Q: The target is RNA 2',3'-cyclic phosphodiesterase from Marinobacter, possibly one domain of it: MRLFIGLELPAAIKTQVLATHMPLAHARWQTDEQLHLTLNFLGNVPDNDCAGIERLVQTFGLGHFNLTLTGAGHFRHRAIWLGAQPESPLRRLHERLTDALVPLGIGPDTRPFRPHVTVARLGKGAEATPYLEAWSHFRSAPFPVNRISLFASTPGAGGSRYDIIARSGS

The starting design is a 65-residue minibinder: MEEEYREVADELARRTGVRISAEELREWVAEDPDFATEVDRSGPETAKELIRQAARDWADGALRR

A model of the two together, with the target as the first chain:
Amino acid sequence: MRLFIGLELPAAIKTQVLATHMPLAHARWQTDEQLHLTLNFLGNVPDNDCAGIERLVQTFGLGHFNLTLTGAGHFRHRAIWLGAQPESPLRRLHERLTDALVPLGIGPDTRPFRPHVTVARLGKGAEATPYLEAWSHFRSAPFPVNRISLFASTPGAGGSRYDIIARSGS
Amino acid sequence: MEEEYREVADELARRTGVRISAEELREWVAEDPDFATEVDRSGPETAKELIRQAARDWADGALRR
């Protein structure tokens, strides 16, 4: 099963993000159901190991802090995203989860942690610049982070489908 | 994983006429580091489906103008 740990976004925040969609050639815009903020990507997890990860997520203690989605960026030719602030509590959460996943057989990701919400996937020849110019000053309403979720990812023709299989505090 | 890239590239060419080498498709996947990690941590069939998503995105502009 392909798993990651991340944040569900409140419905009002998703509405604000969806309102940034614009006509842009060769962009595949993420739907309401696809919007999320990834904390830790776990990869393909054998079914026998899934229960341990579910328990980790369900019992994971986290404090409360507020996030704001702000700023627009891109991964060169592949994706457009919105940033999140403050980054330091997200980075601490990512690091705590990374450490907690090691005994469960999930190795650390060596890439830099860059908290973001992907809003579009881009095709060959797509230009991110119009979105960046329109939305570089984007700022969502602040929202609380008081829960993490375990997502299962299923690839498909219109992009991946994400299912919640565990939540913290449950 | 090189075989999965080759198979998807050949599949794209057969179905659509759009040509991308296995190496170019791998570089295209690598442009999104999170996506590339998903591919690398997947089994062969799941990796192929993810690579197909990337290949469809690549081809979208060339075919759907």

What is the site like?

A: It spans strands and loops rich in positive charge, including the target's R2, R28, R76, R78, R111, R121 and K124, with F41 offering an aromatic surface. The binder meets it with helices 2, 3 and 4. All structures here are computed, and each reported effect rests on a prediction of the interface, not a measurement.

Q: The binder's W28, in helix 2, lies against the target's H77, R78, L122, G123 and K124. Does W28Y weaken or strengthen binding?

A: It is predicted to strengthen it, so Y28 is kept. Tyrosine still touches the target's H77 and R78 and hydrogen bonds to the L122 backbone, while the binder's E31 gains hydrogen bonds to H77 and the R78 backbone. These may offset the smaller ring.

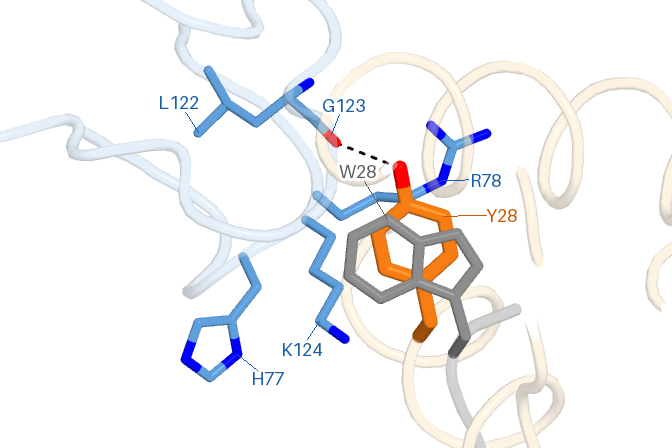
W28Y beside the target's H77, R78, L122, G123 and K124, with the old side chain gray, the new one orange and target residues blue. Throughout, dashed lines are the polar contacts of just the one model drawn; the text counts only contacts that most of the models share.

Q: Besides those bonds, the binder's E31 forms a salt bridge with the target's R76. Would E31M likely compromise the hold?

A: Yes, the predicted hold suffers, and the mutant is dropped. It has no reliable modelled placement. Methionine cannot replace the salt bridge or side-chain hydrogen bonds, which this version of the binder may depend on.

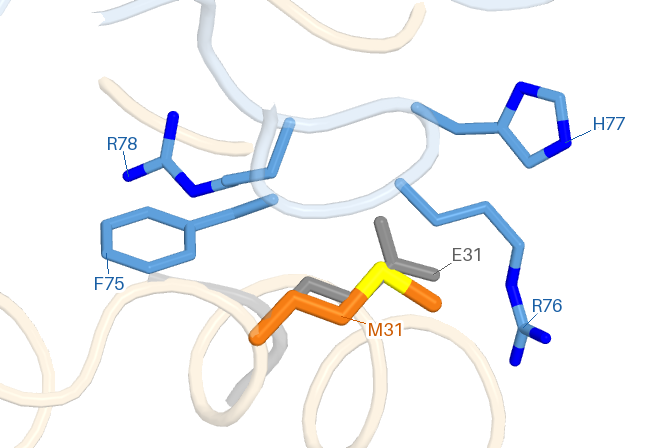
E31M with the target's F75, R76, H77 and R78.

Q: Take E31L, T37A and E49A together. The binder's T37, in helix 3, hydrogen bonds to the target's D109 and R111, and its E49, in helix 4, touches P155. Can these be regarded as beneficial for engagement?

A: No, they are predicted to be inconsequential and are not kept. L31 rests on the target's H77 and R78, A37 on R111 and A49 on P155. The contacts do not explain why losing so many polar bonds is tolerated.

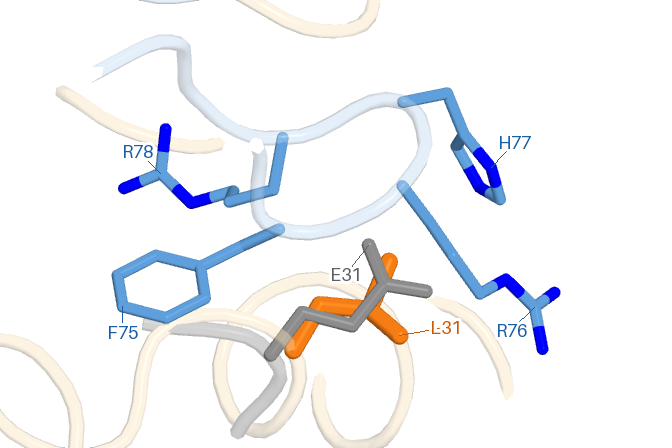
E31L with the target's F75, R76, H77 and R78.

Q: E31Q removes the charge facing the target's R76, and E38M replaces a helix 3 glutamate that pairs with the target's R2 and touches F41. Is this mutant a stronger binder than the best design so far?

A: No, it is predicted to be weaker, so W28Y remains the only change. Its position on the target is uncertain. Losing two salt bridges may be the cause, but the substitutions cannot be judged separately.

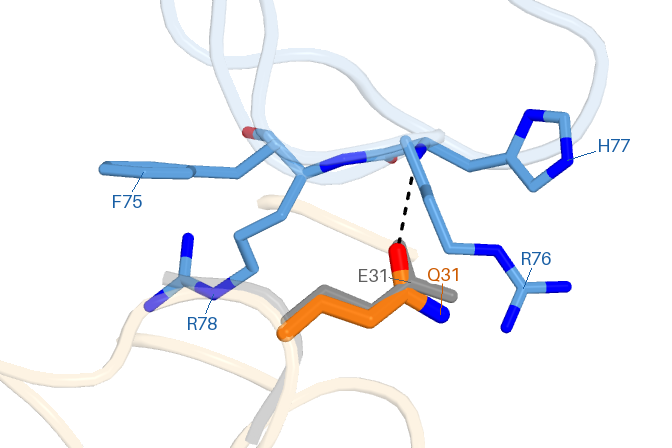
E31Q with the target's F75, R76, H77 and R78.

Q: Now E31M comes with F35D and Q53E. The binder's F35, in helix 3, only grazes the target's R78 and R121, while Q53, in helix 4, contacts G156, G159 and S160. I'm curious whether these leave the target bound more firmly.

A: Yes, more firmly in the prediction, and all three carry forward. D35 forms salt bridges with the target's R78 and R121, E53 hydrogen bonds to S160, and M31 lies along R76, H77 and R78. Since E31M alone fared worse, the gain probably involves its companions. An acid between two arginines is an appealing explanation, though D35 is not tested alone.

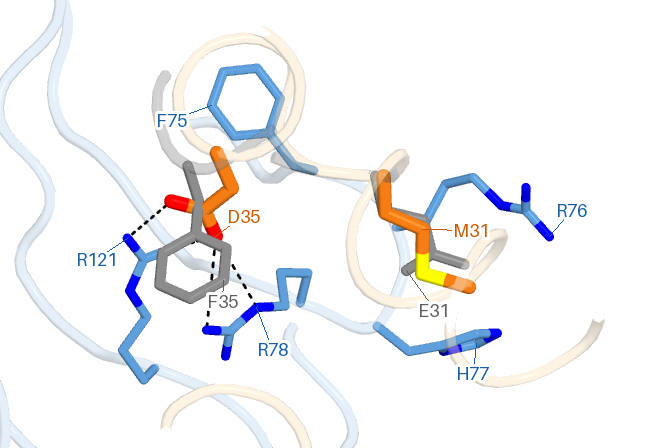
E31M and F35D with the target's F75, R76, H77, R78 and R121.

Q: The binder's L50, in helix 4, leans on the target's R2. Does L50E weaken or strengthen binding?

A: It weakens predicted binding greatly, and leucine stays. E50 does form a salt bridge with the target's R2, but this apparently cannot repay the loss of nonpolar packing and the cost of drawing a charge out of water.

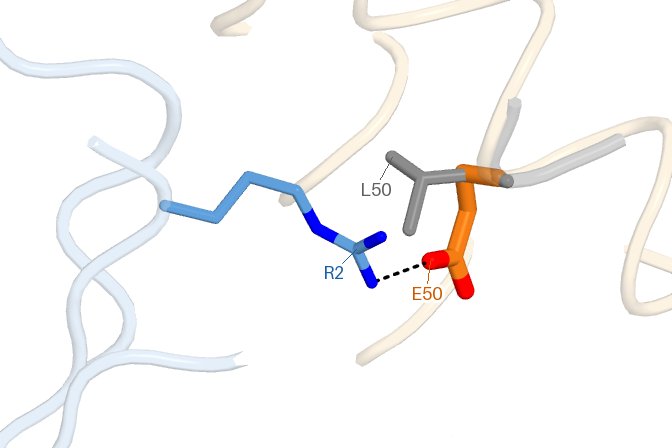
L50E with the target's R2.

Q: In helix 4, the binder's E53 hydrogen bonds to the target's S160, and the backbone of G61 to H26. Would E53D with G61N likely compromise the hold?

A: Yes, severely by prediction, and both are discarded. No dependable arrangement of the complex emerges. Aspartate may be too short to reach its partner, or asparagine too bulky where glycine sat.

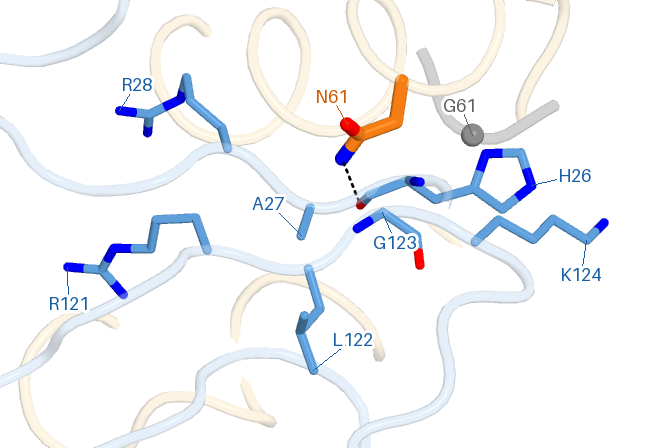
G61N with the target's H26, A27, R28, R121, L122, G123 and K124.

Q: The binder's Y28 now sits against the target's R78 and hydrogen bonds to it and to the L122 backbone. Can Y28E be regarded as beneficial?

A: No, it is predicted to be strongly detrimental, so Y28 stays. E28 only brushes the target's H77 and R78. Despite the positive surroundings, this spot seems to need a broad ring more than a charge.

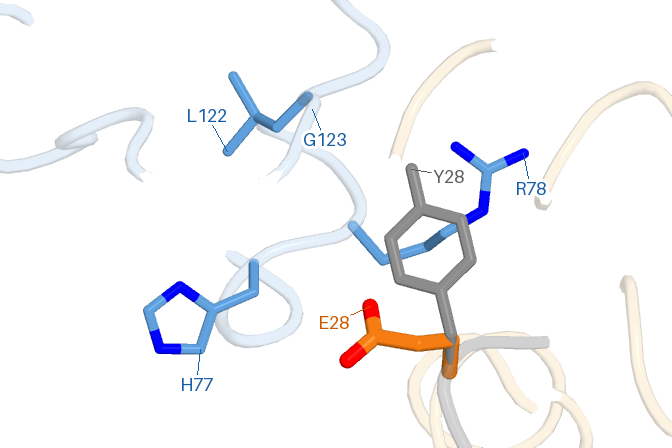
Y28E with the target's H77, R78, L122 and G123.

Q: Y28W replaces that same tyrosine with the original residue. Is this mutant a stronger binder than the best design so far?

A: Yes, it is predicted to be stronger, and W28 is adopted. It spreads across the target's R78, L122, G123 and K124, while the binder's E53 gains a salt bridge to the target's R28. The preferred ring evidently depends on context: tyrosine's earlier advantage may have relied on bonds from the binder's E31, now replaced.

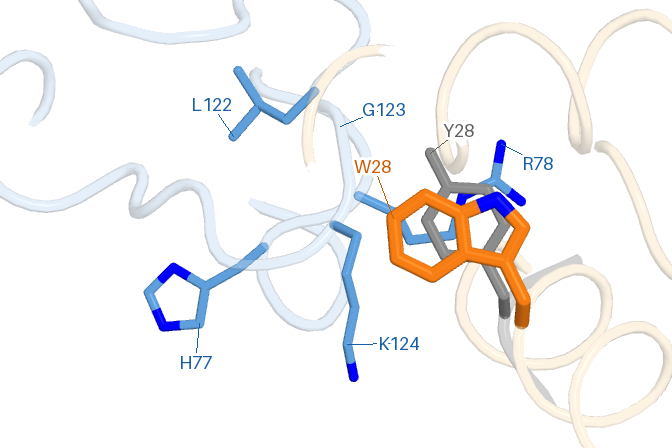
Y28W with the target's H77, R78, L122, G123 and K124.

Q: The binder's A54, in helix 4, makes only glancing contact with the target's R78. Does A54I leave the target bound more firmly?

A: No, far less firmly as modelled, so alanine remains. Isoleucine adds no real contact, and the binder's E53 loses its bridge to the target's R28. The branched side chain may crowd its neighbours and shift the helix.

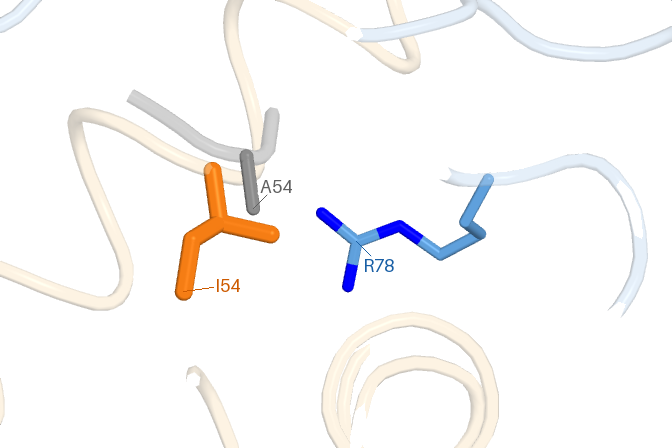
A54I with the target's R78.

Q: The binder's A30, in helix 2, has no lasting target contact, while E38 pairs with the target's R2 and touches F41. Do A30E and E38Q weaken or strengthen binding?

A: They strengthen it in the prediction, and both are kept. Q38 stays on the target's F41 without the salt bridge, and E30 finds no steady partner. The contacts do not account for the gain, and neither substitution can be credited alone.

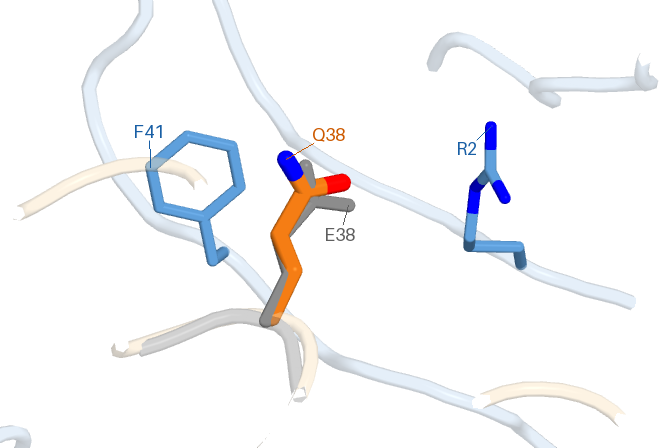
E38Q with the target's R2 and F41.

Q: The binder's T37 touches the target's F41 and hydrogen bonds to D109 and R111. Would T37W likely compromise the hold?

A: Yes, the computed hold loosens, and T37 is retained. Tryptophan touches all three target residues without those hydrogen bonds, and the binder's R41 loses its packing on F41 and G43. Since alanine was tolerated in an earlier combination, bulk seems the likelier problem.

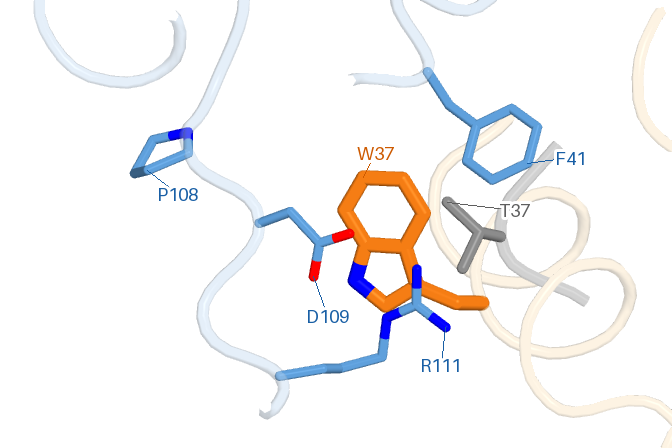
T37W with the target's F41, P108, D109 and R111.

Q: The binder's Q38 rests on the target's F41, and the backbone of D60, in helix 4, hydrogen bonds to H26. Can Q38K with D60Y be regarded as beneficial?

A: No, the pair is predicted to be very detrimental and is set aside. K38 still touches the target's F41 but brings positive charge near R121, and Y60 has no steady contact. Repulsion and the lost bond could both contribute.

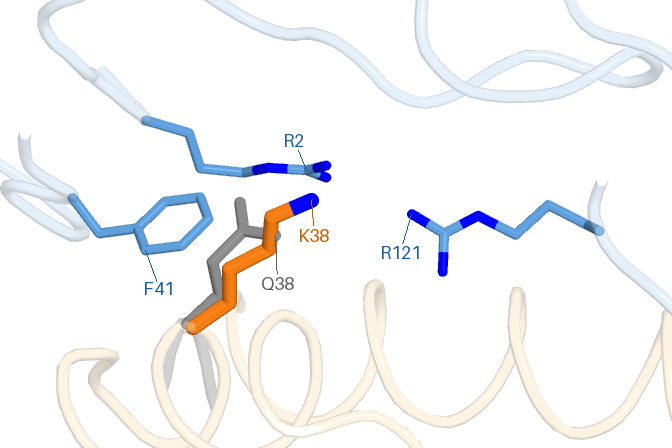
Q38K with the target's R2, F41 and R121.

Q: Consider Q38M, again beside the target's F41, with W58Y and G61A in helix 4. The binder's W58 contacts the target's K124 through ring and backbone, and G61 skims H26, G123 and K124. Is this mutant a stronger binder?

A: No, it is predicted to be equivalent and is not adopted. M38 reaches the target's R2, F41 and G43, Y58 stays on K124, and A61 meets H26, G123 and K124. The added packing may be offset by lost backbone hydrogen bonds at binder positions 58 and 60.

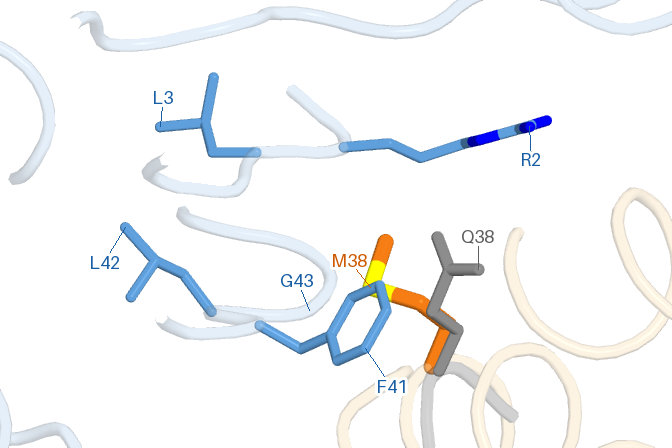
Q38M with the target's R2, L3, F41, L42 and G43.

Q: The binder's R64, in the tail, touches the target's H26. I'd like to know whether R64K leaves the target bound more firmly.

A: No, just as firmly by prediction, so arginine stays. Lysine makes no persistent contact, suggesting that this peripheral one matters little.

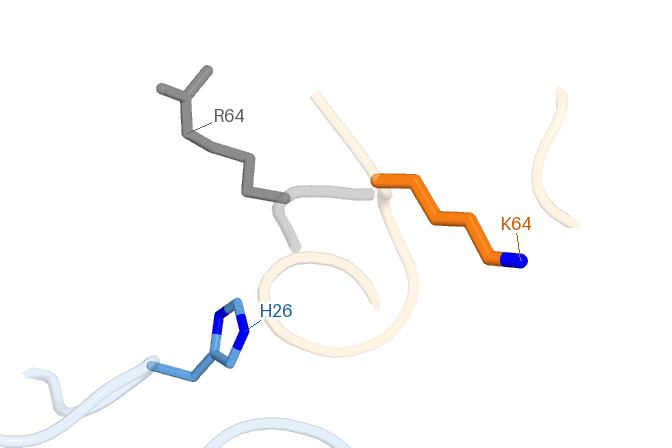
R64K with the target's H26.

Q: Does W58Y alone, replacing the ring against the target's K124, weaken or strengthen binding?

A: Neither; predicted binding is steady, and W58 remains. Tyrosine loses the backbone hydrogen bond but still lies against the target's K124, so either ring seems adequate.

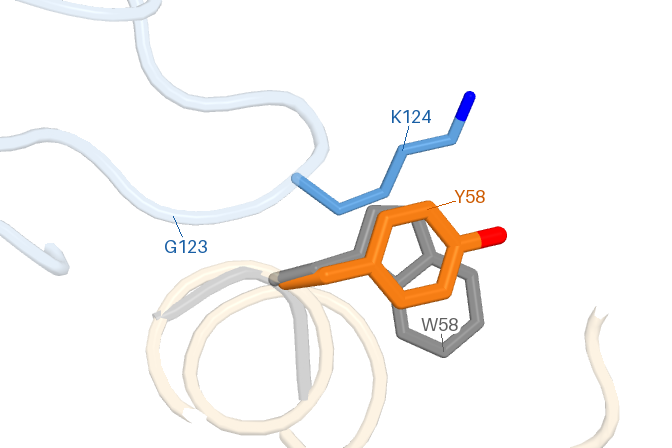
W58Y with the target's G123 and K124.

Q: Which design is best overall?

A: The one carrying A30E, E31M, F35D, E38Q and Q53E, with W28 restored. It is predicted to bind far better than the start, with a confidently modelled interface. Its sequence is: MEEEYREVADELARRTGVRISAEELREWVEMDPDDATQVDRSGPETAKELIREAARDWADGALRR

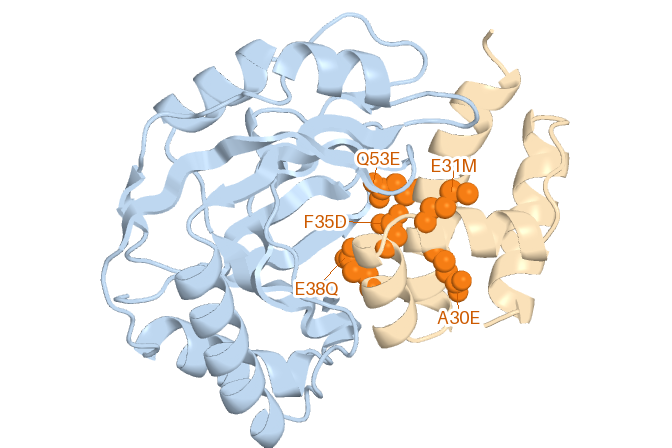
The whole final complex, with the target pale blue, the binder pale orange and side chains that differ from the start as orange spheres.

Q: What does this target want from a binder?

A: The predictions favor well-placed acids around firm packing. The binder's D35 pairs with the target's R78 and R121, and E53 with R28 and S160, though their benefit appears only in combination, alongside M31. The binder's D32, D57 and R41 also make polar contacts, but are never varied.

For packing, the predictions favor an aromatic at binder position 28, tryptophan in the final setting, and leucine at 50 against the target's R2. They favor small side chains at 37 and 54, and accept a neutral one at 38 over the target's F41. Position 58 takes tryptophan or tyrosine, and 64 arginine or lysine.

They disfavor acids at 28 or 50, added bulk at 37 or 54, and E31M without its companions. Lysine at 38 and aspartate at 53 are suspect, although each appears only with another substitution. Even on this positive surface, an extra salt bridge does not ensure better predicted binding.